Interviewer: The target is a GIY-YIG nuclease family protein from Austwickia, possibly just one domain of it: MTGHVGEHPYRGFTPRAGIYSITCQRTGKTYVGCTDHLVGAMNGHRFKLANGMHPNRVMQADYDAYGDTAFDYSIHDEIAAEEYADTSIADLDALRDLWVDQLGLDEGRTY

The starting antibody Fv is: VH: EVQLVESGGGLVQPGGSLRLSCAASGFDISFYETHWVRQAPGKGLEWVAYISLFDGRIDYADSVKGRFTISADTSKNTAYLQMNSLRAEDTAVYYCARADPKDLDFPISYLDYWGQGTLVTVSS VL: DIQMTQSPSSLSASVGDRVTITCRASQDIRDYLAWYQQKPGKAPKLLIYSASSLQSGVPSRFSGSGSGTDFTLTISSLQPEDFATYYCQQYRYKPTTFGQGTKVEIK

Folding the sequences together gives this model.
Amino acid sequence: MTGHVGEHPYRGFTPRAGIYSITCQRTGKTYVGCTDHLVGAMNGHRFKLANGMHPNRVMQADYDAYGDTAFDYSIHDEIAAEEYADTSIADLDALRDLWVDQLGLDEGRTY
Amino acid sequence: EVQLVESGGGLVQPGGSLRLSCAASGFDISFYETHWVRQAPGKGLEWVAYISLFDGRIDYADSVKGRFTISADTSKNTAYLQMNSLRAEDTAVYYCARADPKDLDFPISYLDYWGQGTLVTVSS
Amino acid sequence: DIQMTQSPSSLSASVGDRVTITCRASQDIRDYLAWYQQKPGKAPKLLIYSASSLQSGVPSRFSGSGSGTDFTLTISSLQPEDFATYYCQQYRYKPTTFGQGTKVEIK
């Protein structure tokens, strides 16, 4: 059970775990992430990129050069809340690696 | 200049409530994590809770879940910790601190700026 | 929870001495390790993040090393203002946890 935010101005998201990707269509580079909070992670990337504060400098540079419309966000796998309770971080890492392979990514095409 | 200023500490009886404030200046809390860390008298540091406004994440230490609620008001650049059902073991100096996480998938981070703390004493 | 064990619990040293403090994690935390300095009556201050990266504004006499489970904070030449308690923090696993502290006294 996650903590409840209450009725102050901000509320937390209902978490869903899974695998997602972010691709810059102009450079072909892709970030593949695994997380216990898909919506939160993708919102975090969008917010940081839009405000020039993204921790991946190459990704930020591509965003600055080509803009938000060049970036495509995709969810590849979701893990149901019941199943997630039994899933380890190692299992999420393995699933992410499978998606890296299925997407045909090498180190030159990965953020 | 980055600053965090806590307020709202005081003396309270067991079972009582207090609301702590963490007023930030020199940065926008919307872009960072805000954490609460406490230090019981003569003891070490214990993480309590955090809120991340840019991605909507909130989490609590097991020792405070169900009793403490973290929140924020971006228009005031201020985070809050509502503490209910207080116990003697909650007696501590409460610090708020800022983090700029580098891992957006599982954000847990180091704390680059701290406030000076506010004392909460829970005593009969 | 990951236990963080610091050694020693306290030490006394003279100005100019090289001081070494260790921190051991109960599990592999890679380089997700920070060091903090806390002077009496003050908030903690970040010194080192990512095991070895020096925070901006921190004197170069402070350095960090290690990875995995064993970490070291070194003060190359102890100064009078370095009298403080030092804490390590792991931030790889929830909940983030701190070591119990090492008190450095100047003598």
């Amino acid at each position: 059970m996650t903590g409840h935010v209450g009725e102050h101005p901000y509320r937390g998201f209902t978490p869903r775990a899974g695998i997602y990707s972010i691709t810059c269509q102009r450079t072909g580079k892709t970030y593949v992430g695994c997380t216990d909070h898909l919506v939160g992670a993708m919102n975090g990337h969008r917010f940081k990129l839009a405000n020039g504060m993204h921790p991946n400098r190459v990704m930020q540079a591509d965003y600055d050069a080509y803009g938000d419309t060049a970036f495509d966000y995709s969810i590849h796998d979701e893990i149901a809340a019941e199943e997630y309770a039994d899933t380890s971080i190692a299992d999420l890492d393995a699933l992410r690696d499978l998606w890296v392979d299925q997407l045909g990514l090498d180190e030159g095409r990965t953020y | 200049e980055v600053q965090l200023v806590e307020s709202g500490g005081g003396l309270v009886q067991p079972g009582g409530s207090l609301r702590l404030s963490c007023a930030a200046s020199g940065f926008d809390i919307s872009f960072y994590e805000t954490h609460w860390v406490r230090q019981a008298p003569g003891k070490g540091l214990e993480w309590v809770a955090y809120i991340s406004l840019f991605d909507g994440r909130i989490d609590y230490a097991d020792s405070v879940k169900g009793r403490f609620t973290i929140s924020a008001d971006t228009s005031k650049n201020t985070a809050y910790l509502q503490m209910n059902s207080l116990r003697a073991e909650d007696t501590a100096v409460y610090y708020c601190a800022r983090a700029d996480p580098k891992d957006l998938d599982f954000p847990i981070s180091y704390l680059d700026y701290w406030g000076q703390g506010t004392l909460v004493t829970v005593s009969s | 929870d990951i236990q963080m064990t610091q050694s020693p619990s306290s030490l006394s040293a003279s100005v100019g001495d090289r001081v070494t403090i260790t921190c051991r994690a109960s599990q592999d935390i890679r380089d997700y390790l920070a060091w903090y300095q806390q002077k009496p009556g003050k908030a903690p201050k970040l010194l080192i993040y990512s095991a070895s990266s020096l925070q901006s504004g921190v004197p170069s006499r402070f350095s960090g090393s290690g990875s995995g489970t064993d970490f070291t904070l070194t003060i190359s030449s102890l100064q009078p203002e370095d009298f403080a308690t030092y804490y390590c923090q792991q931030y790889r696993y929830k909940p983030t946890t701190f070591g119990q502290g090492t008190k450095v006294e100047i003598k």

How does it sit?

Designer: The structures and binding effects here all come from computation, and none has been measured. H: and L: mark the antibody's heavy and light chains, each numbered sequentially, and target residues have no prefix.

The heavy chain makes most of the contacts. H:Phe31, H:Phe54 and H:Leu104 gather around the target helix carrying Phe47 and Lys48, and H:Asp100 forms a salt bridge with that lysine. H:Asp105 reaches the strands, hydrogen bonding to Tyr20, Tyr31 and Thr35. H:Arg57 and L:Lys94 both pair with Asp36 in the adjoining loop.

Interviewer: What happens with alanine in place of H:Phe31, histidine in place of H:Arg57 and tyrosine in place of H:Leu104?

Designer: H:Phe31 lies against Phe47, Asn51 and Met53. H:Arg57 engages Thr35, Asp36 and His37, while H:Leu104 touches His45, Lys48 and Pro55. The mutant ranks far lower than the start, which remains the baseline. No reliable pose emerges, so the blame cannot be divided among the mutations.

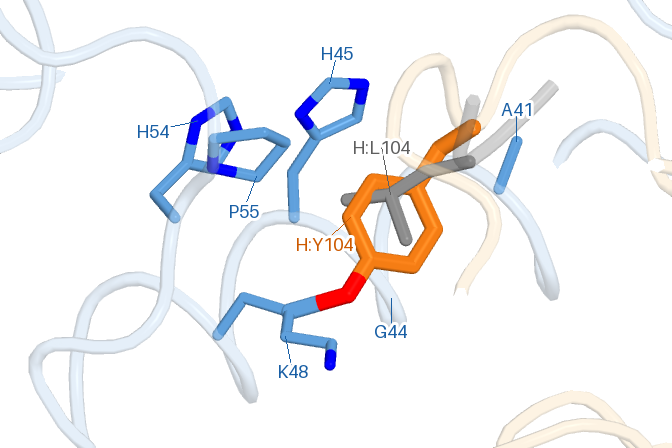
Tyrosine in place of H:Leu104 near His45, Lys48 and Pro55, with the old side chain gray, the new one orange and target residues blue. Throughout, dashed lines are the polar contacts of just the one model drawn; only those that persist from model to model count as bonds in the text.

Interviewer: And methionine in place of H:Phe31, with aspartate in place of H:Phe54?

Designer: H:Phe54 covers Gly44, Phe47 and Lys48, beside the patch under H:Phe31. The pair is predicted to diminish binding greatly. Methionine keeps the contacts of H:Phe31, but aspartate touches only Phe47, and the pose shifts. Glycine leaves a helix surface exposed for a flat ring to cover, so a short, charged replacement is the likelier culprit.

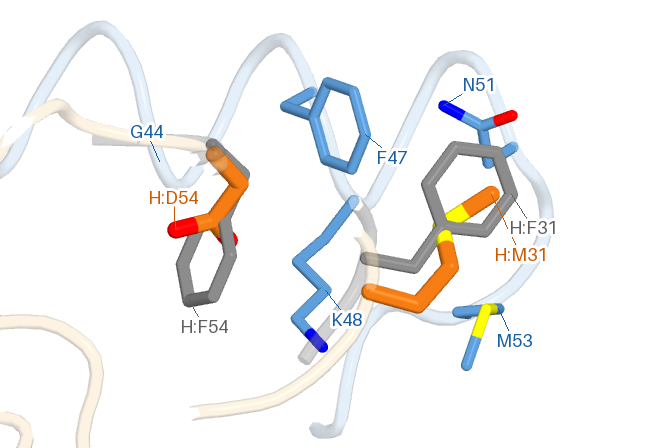
Methionine in place of H:Phe31 and aspartate in place of H:Phe54, with Gly44, Phe47, Lys48, Asn51 and Met53.

Interviewer: What about phenylalanine in place of H:Ser30 and glycine in place of L:Tyr93?

Designer: The serine just grazes Phe47, and the tyrosine has no lasting target contact. This mutant ranks higher and becomes the baseline. H:Phe30 takes over packing against Phe47 from H:Phe31. The glycine makes no steady contact, but neighboring L:Arg92 now rests on Ile89. Aromatic packing and a more adaptable light-chain loop could both contribute.

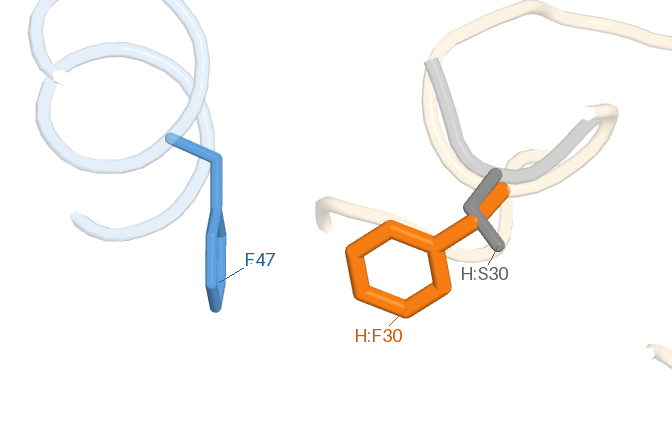
Phenylalanine in place of H:Ser30, beside Phe47.

Interviewer: Suppose we put alanine in place of H:Asp55 and lysine in place of H:Arg57?

Designer: H:Asp55 sits against Gly40. H:Arg57 has its hydrogen bond to Thr35 and salt bridge to Asp36. The combination is computed to be strongly unfavorable. Alanine hardly reaches Gly40, and lysine keeps only the His37 contact. Positive charge alone seems insufficient here, perhaps because arginine's broad tip can serve both polar partners at once.

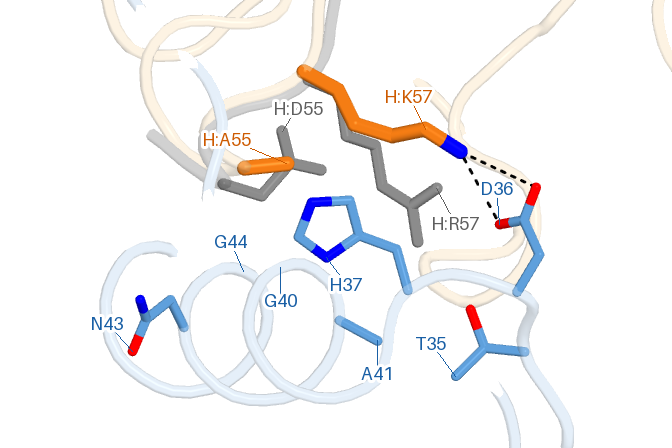
Lysine in place of H:Arg57 and alanine in place of H:Asp55, near Thr35, Asp36, His37 and Gly40.

Interviewer: How about serine in place of H:Asp55, tyrosine in place of H:Arg57 and methionine in place of H:Leu104?

Designer: The originals touch Gly40, the Thr35 to His37 stretch, and His45, Lys48 and Pro55, respectively. The mutant ranks lower. Serine holds on to Gly40, but tyrosine loses the bonds to Thr35 and Asp36. Methionine spreads onto Ala41, Gly44 and His54 and leaves Lys48. The pose moves, and H:Phe31 loses its backbone hydrogen bond to Lys48. Broader packing apparently fails to repay the missing polar bonds.

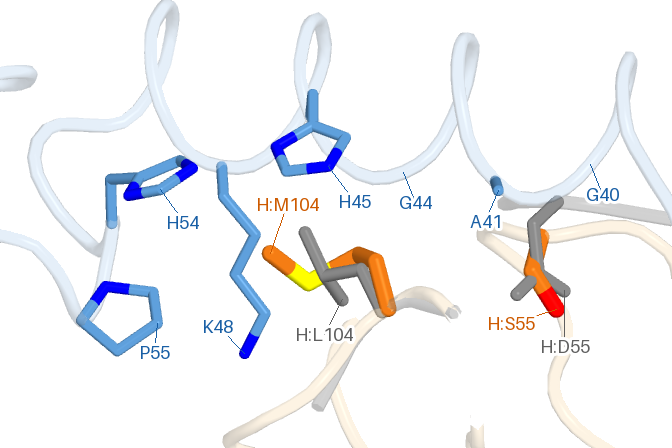
Methionine in place of H:Leu104 and serine in place of H:Asp55, with Gly40, Ala41, Gly44, His45, His54 and Pro55.

Interviewer: What comes of tyrosine in place of H:Asp55 and lysine in place of L:Arg92?

Designer: H:Asp55 lies on Gly40, while L:Arg92 touches Ile89 and forms a salt bridge with Asp93. These mutations are predicted to be very harmful. There is no dependable pose to inspect. A large ring might crowd the helix at Gly40, but that is a guess, and the lysine may also matter.

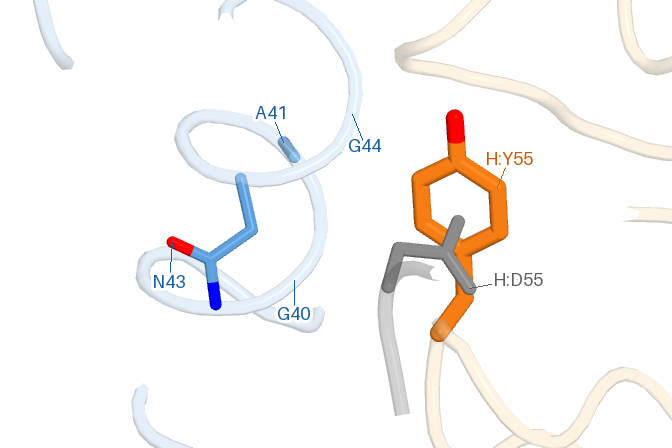
Tyrosine in place of H:Asp55, near Gly40, Ala41, Asn43 and Gly44.

Interviewer: And tyrosine in place of H:Phe31, with glutamate in place of H:Asp100?

Designer: H:Phe31 touches Asn51 and Met53, and its backbone bonds to Lys48, the salt-bridge partner of H:Asp100. The result is computed to be unfavorable. In a shifted pose, tyrosine keeps the backbone bond but trades Asn51 and Met53 for Phe47. Glutamate finds no steady partner. Although both mutations are conservative, an extra hydroxyl or methylene may be enough to upset the fit.

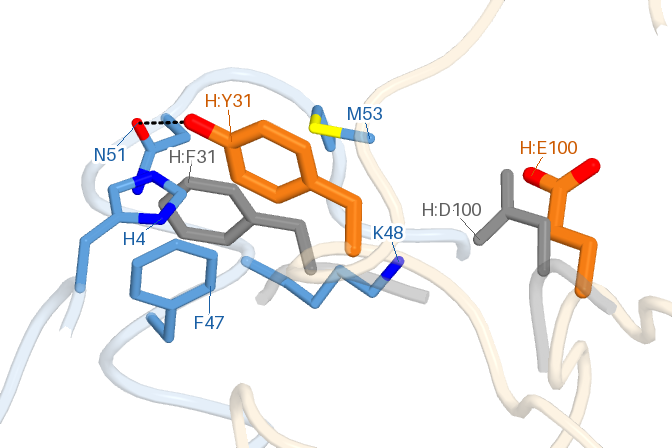
Tyrosine in place of H:Phe31 and glutamate in place of H:Asp100, with Phe47, Lys48, Asn51 and Met53.

Interviewer: What about isoleucine in place of H:Leu104 and tyrosine in place of L:Gly93?

Designer: The leucine nestles against His45, Lys48 and Pro55, and the glycine has no steady contact. The mutant ranks much lower. Isoleucine actually touches more of the target, and the restored tyrosine reaches Ile89. However, the pose shifts, breaking the H:Arg57 salt bridge to Asp36 and the H:Phe31 bond to Lys48. Branching closer to the backbone may seat the loop differently, though the tyrosine could share responsibility.

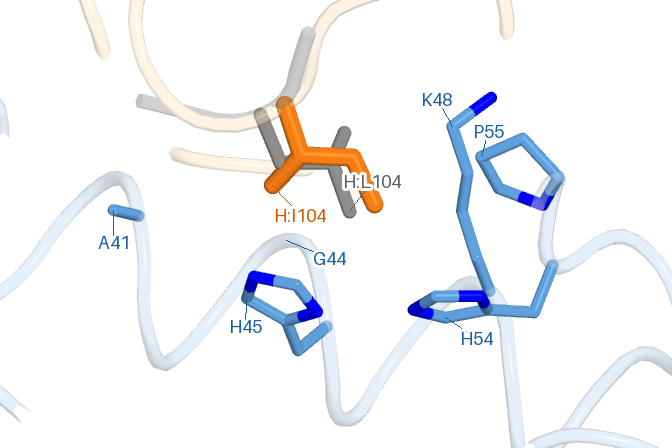
Isoleucine in place of H:Leu104, among Ala41, Gly44, His45, Lys48, His54 and Pro55.

Interviewer: How do threonine in place of H:Glu33 and glycine in place of H:Ser52 fare?

Designer: Neither original residue has a steady target contact. Together the mutations are predicted to boost binding, and both enter the baseline. The replacements make no steady contact either, but H:Asp105 gains a hydrogen bond to the backbone of Cys34. Smaller side chains may let the loops settle better, an indirect effect that cannot be assigned to either mutation alone.

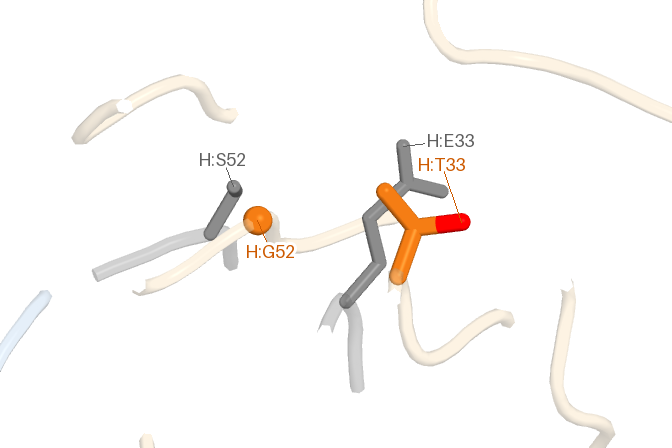
Threonine in place of H:Glu33 and glycine in place of H:Ser52, with no target residue near enough to be drawn.

Interviewer: Now take leucine in place of H:Arg57 and threonine in place of H:Asp105.

Designer: H:Arg57 bonds to Thr35 and Asp36. H:Asp105 hydrogen bonds to Tyr20, Tyr31, Cys34 and Thr35. The mutant is predicted to diminish binding severely, and no convincing pose is found. Leucine's side chain cannot hydrogen bond and threonine lacks a carboxylate, so both polar anchors are probably compromised.

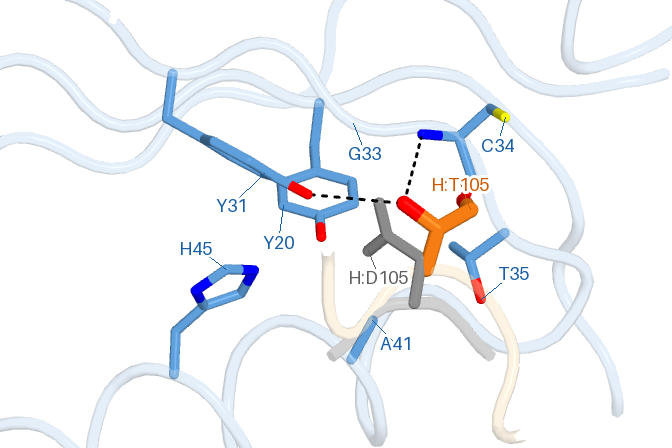
Threonine in place of H:Asp105, with Tyr20, Tyr31, Gly33, Cys34 and Thr35.

Interviewer: And serine in place of H:Phe30, with tyrosine in place of L:Arg92?

Designer: H:Phe30 leans on Phe47, and L:Arg92 meets Ile89 and Asp93. This one ranks lower. Serine still touches Phe47, now joined by H:Phe31 and H:Phe54. Tyrosine keeps Ile89 but cannot form the salt bridge to Asp93. That lost charge pair is a plausible cause, as is the smaller side chain against Phe47.

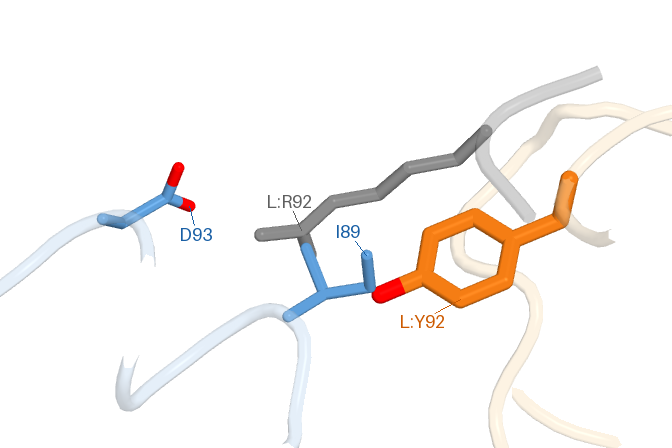
Tyrosine in place of L:Arg92, beside Ile89 and Asp93.

Interviewer: What happens with aspartate in place of H:Phe31 and tyrosine in place of L:Gly93?

Designer: The phenylalanine contacts Lys48, Asn51 and Met53, while the glycine only brushes Ile89. The pair is predicted to be harmful. Aspartate keeps the backbone bond to Lys48 but sits against Phe47 and Met53, nonpolar neighbors that probably suit a charge poorly. Tyrosine again reaches Ile89, and H:Leu104 loses a contact it has with His54 in the baseline.

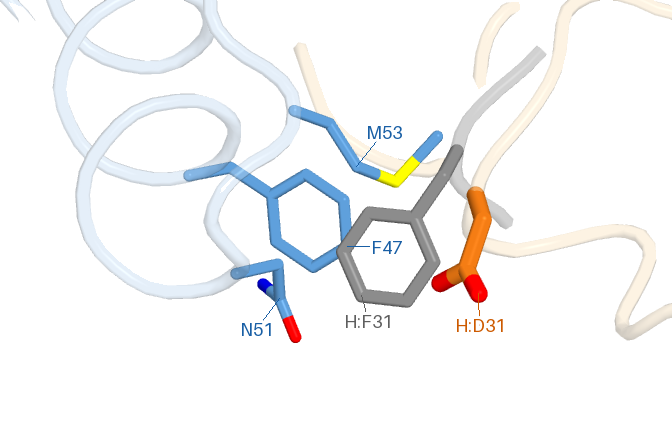
Aspartate in place of H:Phe31, near Phe47, Asn51 and Met53.

Interviewer: How about alanine in place of H:Ile58 and threonine in place of H:Leu104?

Designer: H:Ile58 touches Gly6, and H:Leu104 lies against His45, Lys48, His54 and Pro55. The mutant is computed to be highly unfavorable. Alanine moves to Tyr10, and threonine reaches only Gly44 and His45. As the pose shifts, the H:Phe31 bond to Lys48 and the H:Arg57 bond to Thr35 disappear. Threonine may fill this hollow poorly, and since isoleucine and methionine also accompany shifted poses, leucine's particular shape may matter.

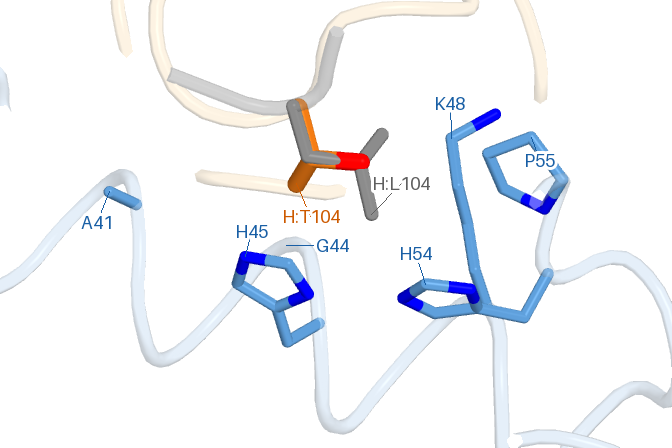
Threonine in place of H:Leu104, with Gly44, His45, Lys48, His54 and Pro55.

Interviewer: And lysine in place of L:Tyr32, with tyrosine in place of L:Gly93?

Designer: L:Tyr32 has no steady contact, and L:Gly93 skims Ile89. The mutant ranks lower. Lysine finds no partner, and the new tyrosine packs against Ile89 while L:Arg92 loses that contact. The ring may displace the arginine here. Every mutant restoring this tyrosine ranks below its baseline, though each carries another mutation too.

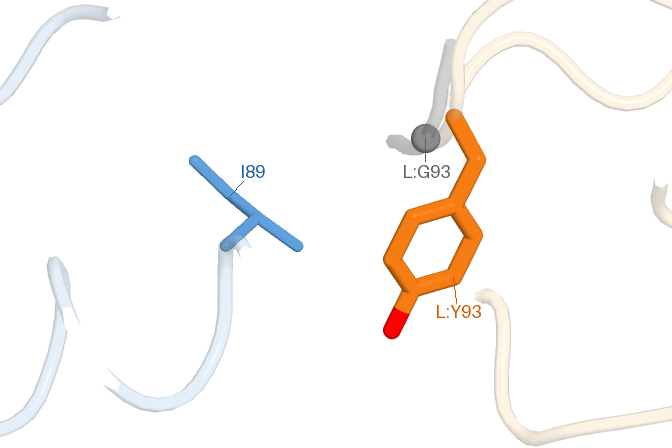
Tyrosine in place of L:Gly93, beside Ile89.

Interviewer: What about serine in place of H:Ala99, glutamine in place of H:Lys102 and proline in place of H:Ile108?

Designer: Of these CDR-H3 residues, only H:Lys102 has a steady contact, with Pro55. The set is predicted to be helpful and joins the baseline. Glutamine scarcely reaches Pro55, and serine and proline have no steady contacts, but H:Pro101 now packs against Lys48. The new proline might stiffen the loop in a useful shape, although the contacts alone do not explain the gain.

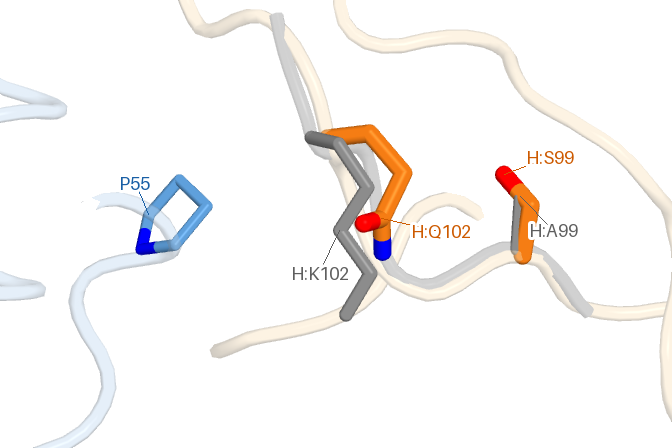
Glutamine in place of H:Lys102 and serine in place of H:Ala99, with Pro55.

Interviewer: Which design comes out best overall?

Designer: That last mutant, which ranks far higher than the start and has a confidently predicted interface. It carries H:Phe30, H:Thr33, H:Gly52, H:Ser99, H:Gln102, H:Pro108 and L:Gly93.

Its sequence is: VH: EVQLVESGGGLVQPGGSLRLSCAASGFDIFFYTTHWVRQAPGKGLEWVAYIGLFDGRIDYADSVKGRFTISADTSKNTAYLQMNSLRAEDTAVYYCARSDPQDLDFPPSYLDYWGQGTLVTVSS VL: DIQMTQSPSSLSASVGDRVTITCRASQDIRDYLAWYQQKPGKAPKLLIYSASSLQSGVPSRFSGSGSGTDFTLTISSLQPEDFATYYCQQYRGKPTTFGQGTKVEIK

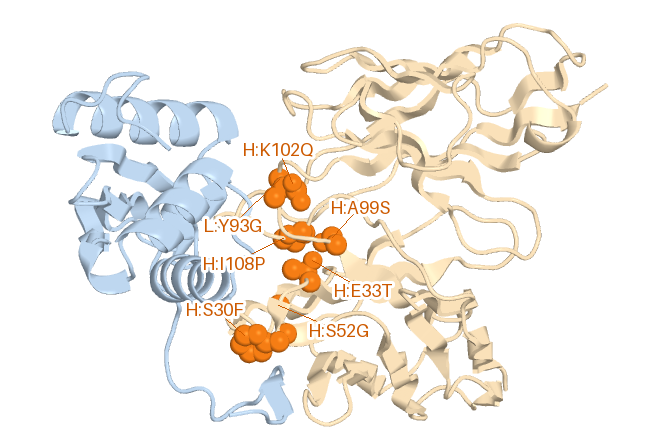
The whole final complex, with the target pale blue, the binder pale orange and side chains that differ from the start as orange spheres.

Interviewer: So what does this target want from a binder?

Designer: The predictions favor aromatic cover for the helix and its neighboring loop, with H:Phe30 and H:Phe31 on Phe47, H:Phe31 also on Met53, and H:Phe54 over Gly44 and Lys48. They favor leucine at H:104, against His45 and Pro55. The polar anchors are H:Asp105 at Tyr20 and Tyr31, H:Arg57 at Thr35 and Asp36, H:Asp100 at Lys48, and L:Arg92 at Asp93. H:Asp55 stays against Gly40, and L:Lys94 also pairs with Asp36.

Because the mutations come in groups, individual preferences remain inferences. Still, the predictions argue against acidic replacements for the aromatic residues, bulk at L:93, and even similar-looking substitutes for the anchors. They favor keeping that core intact while adding packing at its rim and adjusting the loop residues that support it.